The target was EIIAB-Man from Listeria fleischmannii, a component of the bacterial mannose phosphotransferase system; the chain used may represent a single domain.

Target sequence: MAYILAGHGQYAVAIKESCQMITGQTELFHAVSFTEDMSVENVSGTYRQICEENNVSAVIVDFIGGTPANAALIVQTEFPDVAIVSGLSLSLALQLSLGESTDSAIHGAKEMLTIVQPKNQFLVQSDEGEEEE

The binder was a 119-residue nanobody, numbered sequentially along its chain rather than by an antibody convention.

Starting sequence: EVQLVESGGGLVQPGGSLRLSCAASGFDFDEYAMSWVRQAPGKGLEWVSYIAFDGDRSNYADSVKGRFTISRDNSKNTLYLQMNSLRAEDTASYYCARSVVLLLGRAVWGQGTLVTVSS

Co-folded model of the target and the binder:
């Protein structure tokens, strides 16, 4: 199982490198950079090659509507089981690298996009009347 | 509601084995990584092991590598910890937890099951 991380410039490369620094994992992510001299066909061709060589679960792009996302739509016509996820972030990538499913990682990444609250240290048990209830 | 119920703890002699179970309900078990965490008497929490949502990846704390095996059965919504070659320092309450990264302070835990390793 593998994921393609894609984005403008060095975005996806930097996120892959940050995940590797934190987790030590080296083989889960394939980073693809979109630069100003590339066409959508160049990007989709790169995705296709990765999908041919690996069992890719999803292409995770920086944002919807850009060339990385449009290229993912093109390659999905050839690999219909490959999901397309937008909103690539370090939090999303970390959760995937640590074994969350795509749906669970998306949910967790949304929860992590928040205003930091003081004293966020707590032990949560289902029966103990925890703070977020 | 999310529930995690651990079982299988008990008294065992050094070198013995136990198998812990964690029954999960109230969430889509097959979408989450699961963890075992333990707390020895008078000590802080220690992460023991995790397993990915589909069971294909797992990892262990150095203190238990080679002796403990984490597994899951997604058809039964159950997490397991096989503990072999038990030592006195493995004495602790063992908790299963949803997700590996602690949900960054939002971990869901069970009530725990006590393992005592004593001659």
């Amino acid at each position: 199982m593998a994921y393609i991380l894609a984005g403008h410039g060095q975005y996806a490369v930097a996120i892959k490198e940050s995940c590797q620094m934190i987790t030590g994992q080296t083989e889960l992510f394939h980073a693809v950079s979109f630069t100003e001299d590339m066409s959508v066909e160049n990007v989709s061709g790169t995705y296709r090659q990765i999908c041919e060589e690996n069992n890719v679960s999803a292409v995770i792009v920086d944002f919807i509507g850009g060339t990385p996302a449009n290229a993912a739509l093109i390659v999905q016509t050839e690999f219909p089981d490959v999901a397309i996820v937008s909103g690539l972030s370090l939090s999303l990538a970390l959760q995937l690298s640590l074994g969350e499913s795509t749906d669970s990682a998306i949910h967790g990444a949304k929860e992590m996009l928040t205003i930091v609250q003081p004293k966020n240290q707590f032990l949560v048990q289902s029966d103990e009347g925890e703070e977020e209830e | 509601e999310v529930q995690l119920v651990e079982s299988g703890g008990g008294l065992v002699q050094p070198g013995g084995s136990l198998r812990l179970s964690c029954a999960a309900s109230g969430f889509d078990f097959d979408e989450y990584a699961m963890s075992w965490v333990r707390q020895a008497p008078g000590k802080g929490l220690e992460w023991v092991s995790y397993i990915a949502f589909d069971g294909d990846r797992s990892n262990y704390a150095d203190s238990v590598k080679g002796r403990f095996t984490i597994s899951r059965d997604n058809s039964k919504n159950t997490l397991y910890l096989q503990m072999n070659s038990l030592r006195a320092e493995d004495t602790a309450s063992y908790y299963c937890a949803r997700s590996v990264v602690l949900l960054l302070g939002r971990a869901v835990w069970g009530q725990g099951t006590l393992v005592t390793v004593s001659s």

The site on the target comprised a helix ending at Leu98, the following Gly99-Glu100-Ser101 loop, and neighbors including Ile22, Gln25, Leu28 and Met112. The nanobody faced it with all three complementarity-determining regions (CDRs). Every structure and effect reported here was computed, and none was measured.

The first mutant, S99T, altered a CDR3 serine that hydrogen-bonded to target Glu100. If this swap were made, binding would probably be compromised. Thr99 lay against target Leu98 instead, and the binder moved, gaining contacts with target Gln95 and Ser104. The extra methyl group may have fitted poorly, and the starting design remained the current lead.

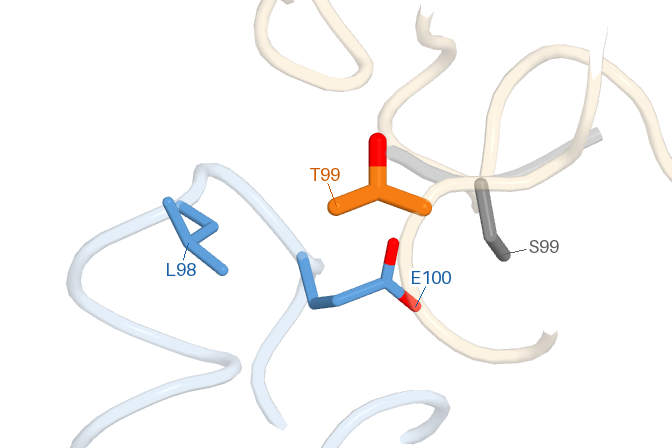
S99T near target Leu98 and Glu100, with the old side chain gray, the new one orange and target residues blue. Dashes in these pictures mark polar contacts in a single prediction; only those that persist from model to model count as bonds in the text.

Y32T and L103M were made together. CDR1 Tyr32 had grazed target Glu100 and Ser104, while CDR3 Leu103 had no consistent partner. The predicted binding call was a gain, and both swaps entered the current lead. Thr32 only brushed Glu100, but flexible Met103 reached target Leu98. As the binder resettled, its Glu31 met target Ser101, its Val100 met target Gln95 and Glu100, and its Ser99 lost the bond to Glu100. Closer nonpolar contact may have helped, although this mutant could not separate the two swaps.

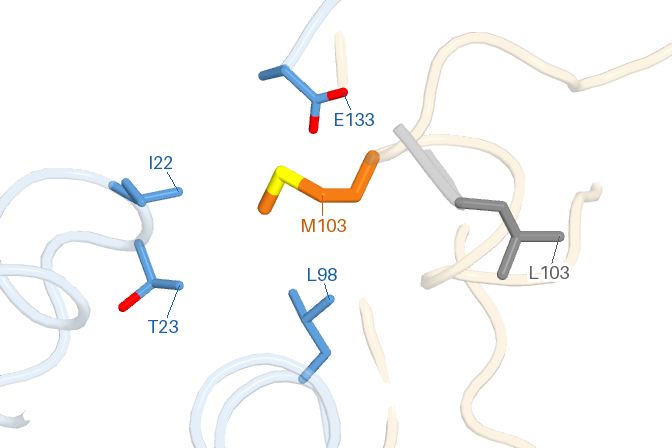
L103M, with the old binder superimposed on the new pose, near target Ile22, Thr23 and Leu98.

F53L replaced a CDR2 ring that rested on target Glu100 and Ser101, while its backbone hydrogen-bonded to that of target Gly99. Introducing it sharply decreased predicted affinity, and the mutant could not be placed reliably. Leucine is also hydrophobic, so the loop probably needed the broad, flat aromatic surface.

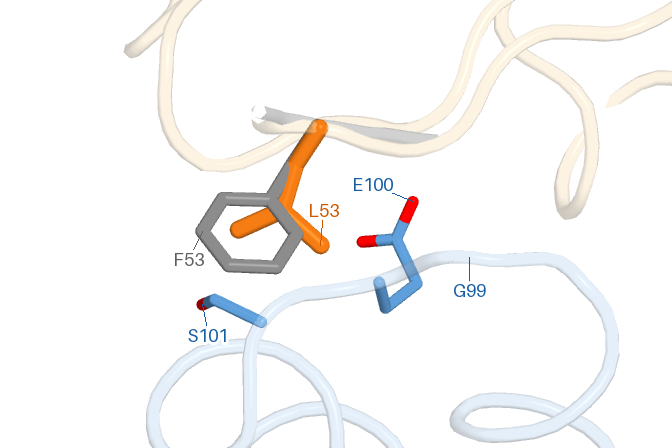
F53L, overlaid on the earlier pose, with target Gly99, Glu100 and Ser101.

T32H and A33T changed adjacent CDR1 residues. Thr32 had skimmed target Glu100, and Ala33 had sat against target Gly99, bonding to Glu100 through its backbone. With both swaps, binding would probably be weakened. His32 hydrogen-bonded to target Glu100 and Ser104, and Thr33 to the Leu98–Glu100 stretch, but binder Tyr50 and Met103 lost their hold on Leu98. The new polar bonds, which must compete with water, apparently did not repay the lost packing.

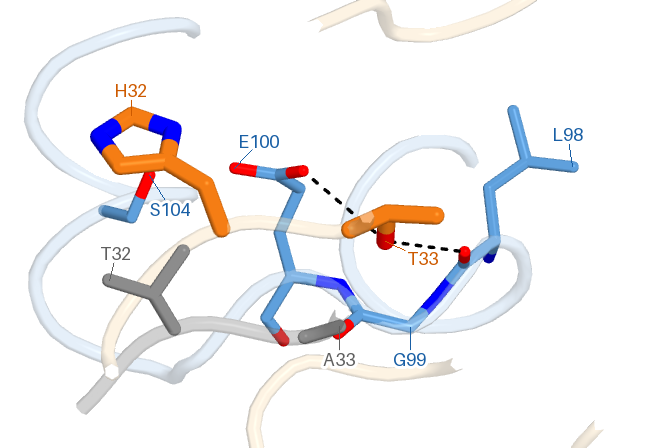
T32H and A33T beside target Leu98, Gly99, Glu100 and Ser104.

S99G removed a side chain that by now only grazed target Leu98. The computed call was a loss. The binder shifted, leaving Gly99 in faint contact with target Glu100. Contacts explained little, but since threonine had also fared worse, serine may have suited the shape of CDR3.

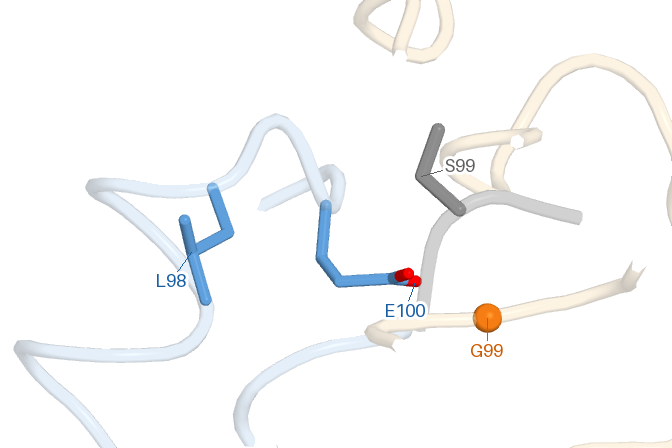
S99G with target Leu98 and Glu100.

R106G removed a CDR3 arginine that had formed a salt bridge with target Glu111 in the starting design but had no lasting partner in the current lead. Introducing it left predicted affinity essentially unchanged, and it was not retained. Gly106 was likewise unengaged despite some movement of the binder, suggesting that the charge was dispensable.

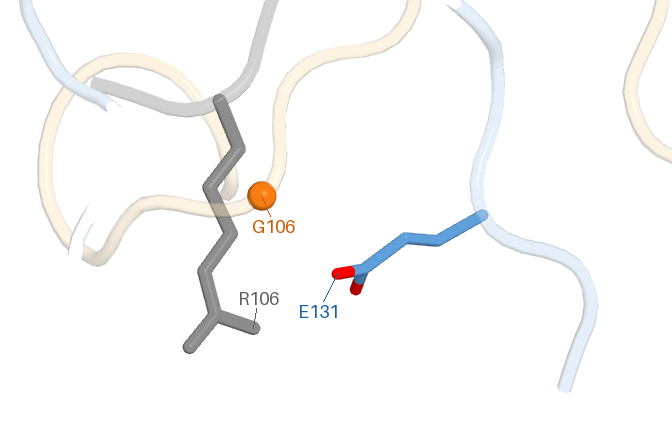
R106G and target Glu131.

F53N was paired with R57W in CDR2. Phe53 had covered the target's Gly99–Ser101 loop, while Arg57 had lain against target Leu28 and hydrogen-bonded to Gln25 and the backbone of Leu96 and Ser97. If both swaps were made, binding would probably be severely compromised. No reliable arrangement emerged. Loss of either the ring or the arginine's bonds could have been responsible.

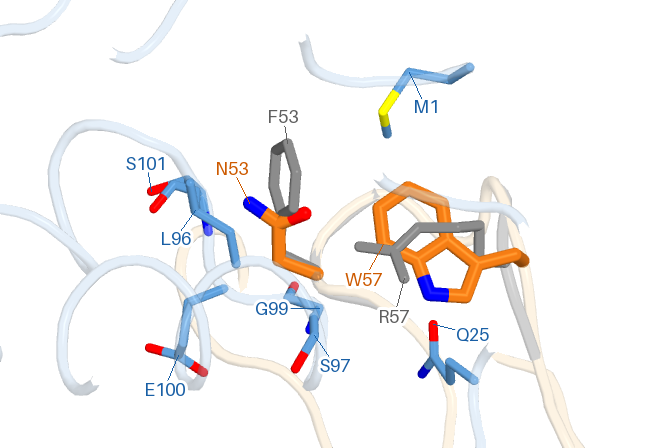
F53N and R57W, overlaid on the earlier pose, near target Gln25, Leu96, Ser97 and Gly99–Ser101.

R57S then changed the arginine alone, whose partners were target Gln25, Leu28, Leu96 and Ser97. The predicted call was a large loss. Ser57 formed no persistent contact. Backbone carbonyls at the end of a helix welcome a positively charged hydrogen-bond donor, and serine presumably lacked both the reach and the charge.

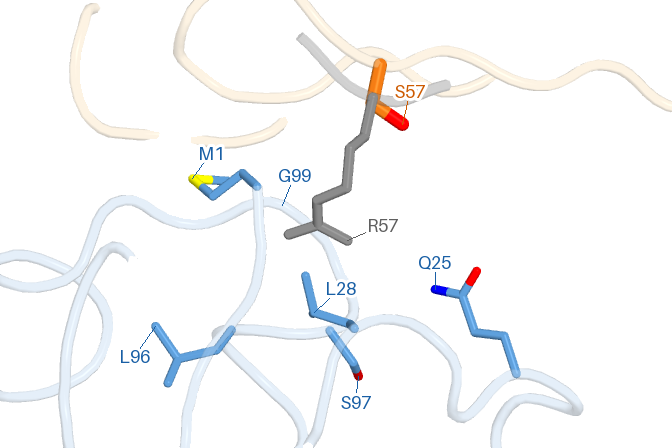
R57S with target Gln25, Leu28, Leu96 and Ser97.

T32I was combined with Y50F. Thr32 had lightly touched target Glu100, and CDR2 Tyr50 had hydrogen-bonded to target Gln25 and leaned on Leu98. Introducing the pair left modelled affinity about the same, and the current lead was kept. In an adjusted pose, Ile32 packed against Glu100, while Phe50 lost the hydrogen bond and only skimmed Leu98. The changes may have offset each other, or both may have mattered little.

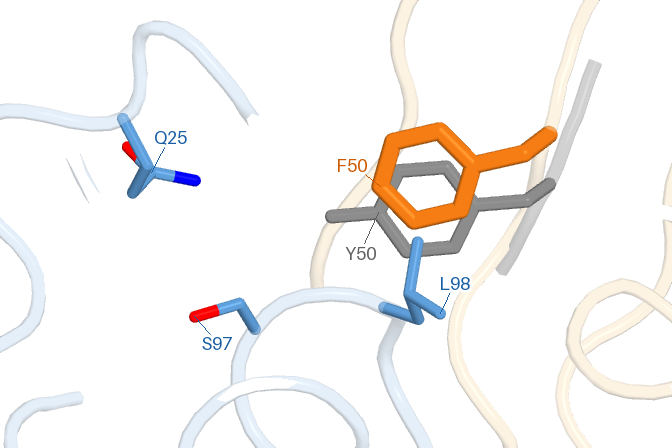
Y50F near target Gln25, Ser97 and Leu98.

Y50S removed the whole ring that had engaged target Gln25 and Leu98. With this swap, binding would probably be improved, and the mutant became the current lead. Ser50 had no regular partner, so its contacts did not explain the gain. The binder did move, and shedding a bulky ring may have let it seat more comfortably.

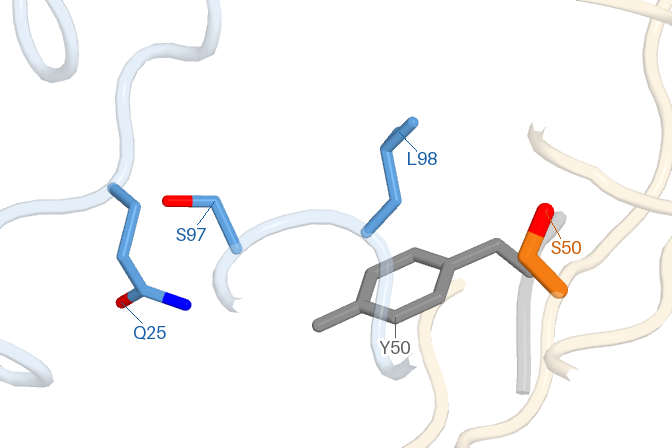
Y50S near target Gln25, Ser97 and Leu98.

V100I and M103F enlarged two CDR3 residues. Val100 had contacted target Gln95, Leu98 and Glu100, and Met103 had contacted Leu98. The computed call was no real change, and neither swap was kept. Ile100 retained only Gln95, whereas Phe103 held Leu98 and added target Ile22, so packing seemed to have been redistributed without net benefit.

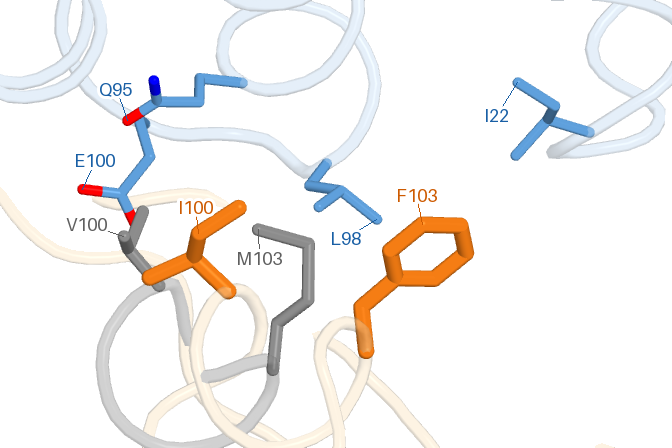
V100I and M103F with target Ile22, Gln95, Leu98 and Glu100.

F53L was revisited alongside S99P. Phe53 had lain along the target's Gly99–Ser101 loop, and binder Ser99 had just brushed target Leu98. Introducing both greatly decreased predicted affinity, and no dependable complex was obtained. F53L had done as much alone, so the effect of proline could not be judged.

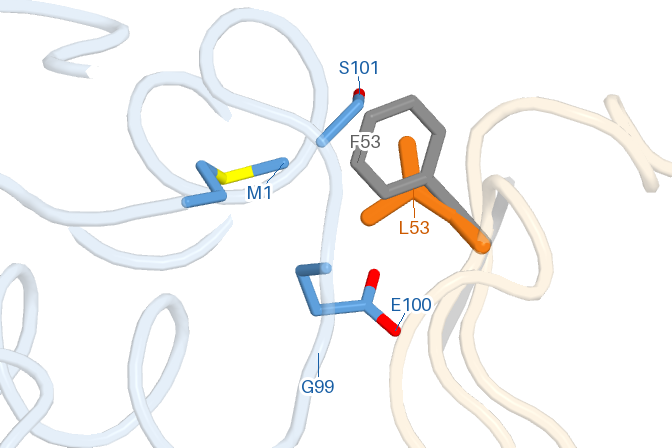
F53L, overlaid on the earlier pose, near target Met1 and Gly99–Ser101.

R57S was next combined with V100Q. Arg57 had engaged target Leu28 and the Leu96 and Ser97 backbone, and Val100 had touched target Gln95, Leu98 and Glu100. If both swaps were made, binding would probably be much weaker. In the displaced binder, Ser57 was unengaged, and Gln100 hydrogen-bonded to Gln95 but lost valine's other partners. The missing arginine was probably enough to explain the result.

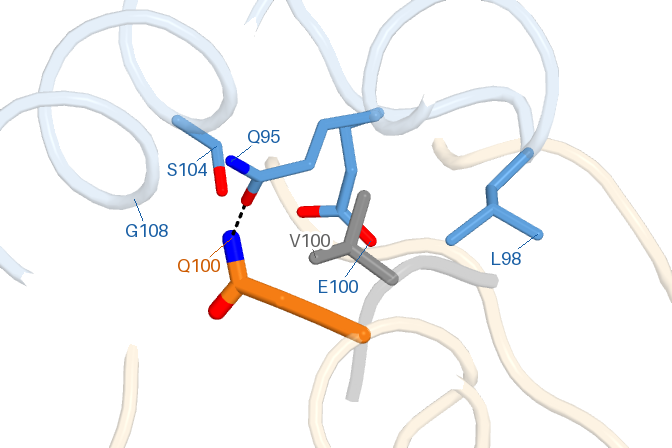
V100Q with target Gln95, Leu98 and Glu100.

T32Y restored the original tyrosine in place of a threonine that had only grazed target Glu100. The predicted call was a large loss. Tyr32 made marginal contact with target Glu100 and Ser104, while the binder shifted and its Glu31 no longer packed against target Ser101. A large ring probably disturbed the seating of CDR1, which suggested that Y32T had contributed to the earlier gain.

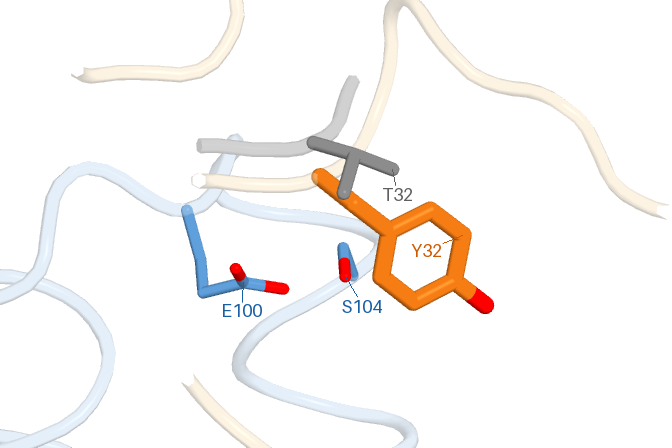
T32Y beside target Glu100 and Ser104.

D56F and L104F added two aromatic rings. CDR2 Asp56 had lacked a stable partner, and CDR3 Leu104 had touched target Met112. Introducing them increased predicted affinity, and both joined the current lead. Phe56 stayed unengaged, but in the adjusted pose Phe104 spanned target Leu94, Gln95 and Met112. Wider coverage of this largely nonpolar patch was a plausible cause, although removing a negative charge near an acidic target may also have helped.

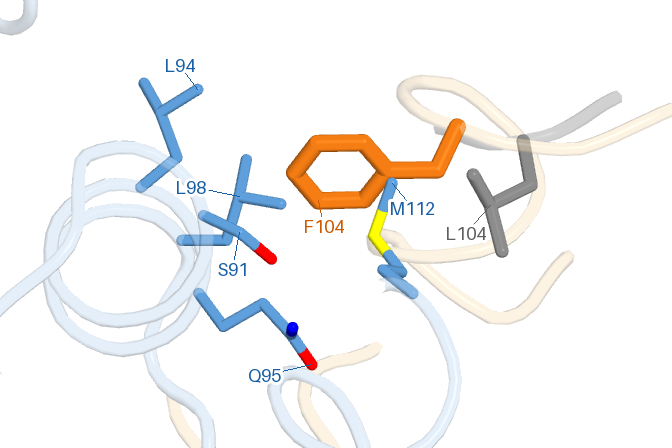
L104F with target Leu94, Gln95, Leu98 and Met112.

R57D was paired with V108F. Arg57 had contacted target Leu28 and bonded to the Leu96 and Ser97 backbone, while CDR3 Val108 had no lasting contact. With these swaps, binding would probably be impaired. The binder moved, with Asp57 only grazing target Met1 and Phe108 skimming target Glu130 and Glu131. Aspartate cannot donate the arginine's hydrogen bonds, though the contacts did not show why this loss was milder than with R57S.

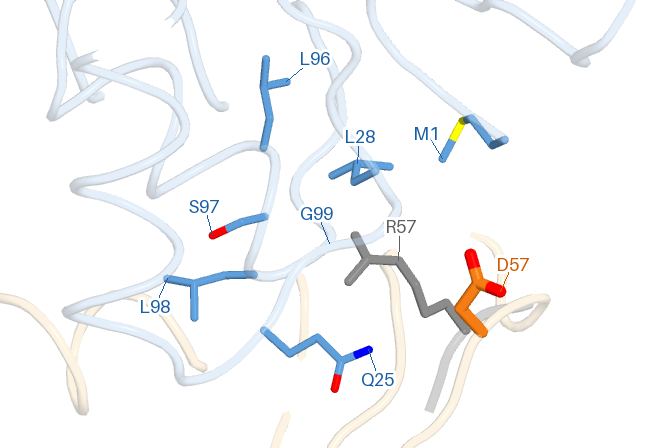
R57D near target Met1, Leu28, Leu96 and Ser97.

A33N enlarged the alanine that sat against target Gly99 and bonded through its backbone to Glu100. The computed call was a severe loss, with no trustworthy placement of the binder. Together with the mutant carrying A33T, this suggested that so close an approach left little room for a larger, polar side chain.

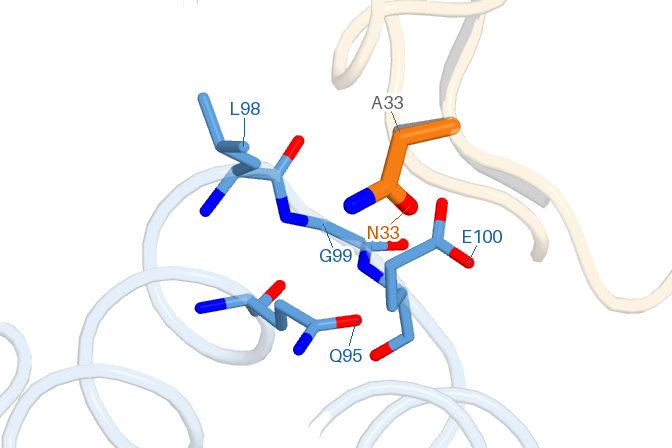
A33N, overlaid on the earlier pose, near target Leu98, Gly99 and Glu100.

F53S put a small polar residue in place of the ring covering target Glu100 and Ser101, next to a backbone bond with Gly99. Introducing it greatly decreased predicted affinity. Ser53 kept that bond and added another to the Gly99 backbone, and binder Met103 reached target Ile22 as the complex rearranged. The ring's packing was gone, however, and hydrogen bonds apparently could not replace it.

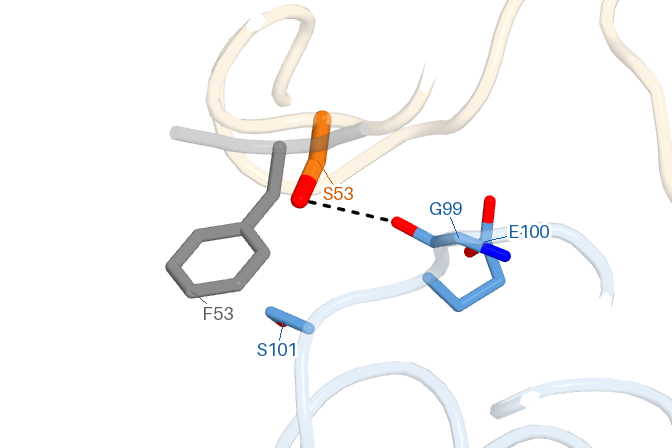
F53S with target Gly99, Glu100 and Ser101.

The best design overall carried Y32T, Y50S, D56F, L103M and L104F. It was predicted to bind far better than the starting nanobody, with a confidently modelled interface.

Final sequence: EVQLVESGGGLVQPGGSLRLSCAASGFDFDETAMSWVRQAPGKGLEWVSSIAFDGFRSNYADSVKGRFTISRDNSKNTLYLQMNSLRAEDTASYYCARSVVLMFGRAVWGQGTLVTVSS

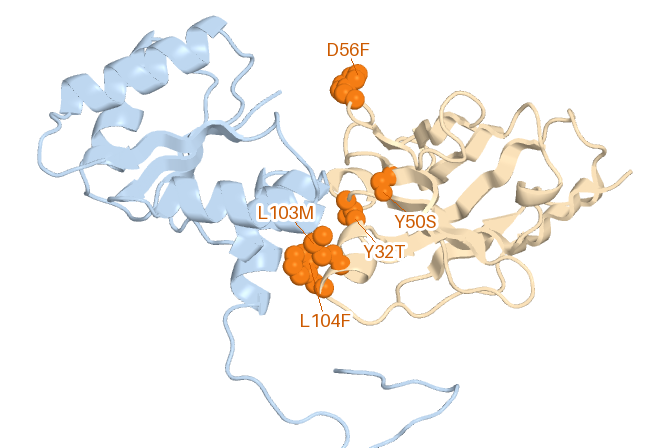
The final complex, with the target pale blue, the binder pale orange and side chains that differ from the start as orange spheres.

Overall, the predictions favored a close grip on the target's Gly99–Ser101 loop, supplied by backbone hydrogen bonds from binder Glu31, Ala33 and Phe53, a tiny side chain at position 33 and an aromatic ring at 53. They also favored the long, positively charged Arg57 for the backbone of target Leu96 and Ser97. In CDR3, nonpolar Val100, Met103 and Phe104 together covered target Leu94, Gln95, Leu98 and Met112. Compact residues suited the supporting positions, with threonine at 32 and serine at 50 and 99. The changes to avoid were replacing Phe53 or Arg57, enlarging Ala33, placing a large ring at 32, and trading nonpolar packing for extra hydrogen bonds.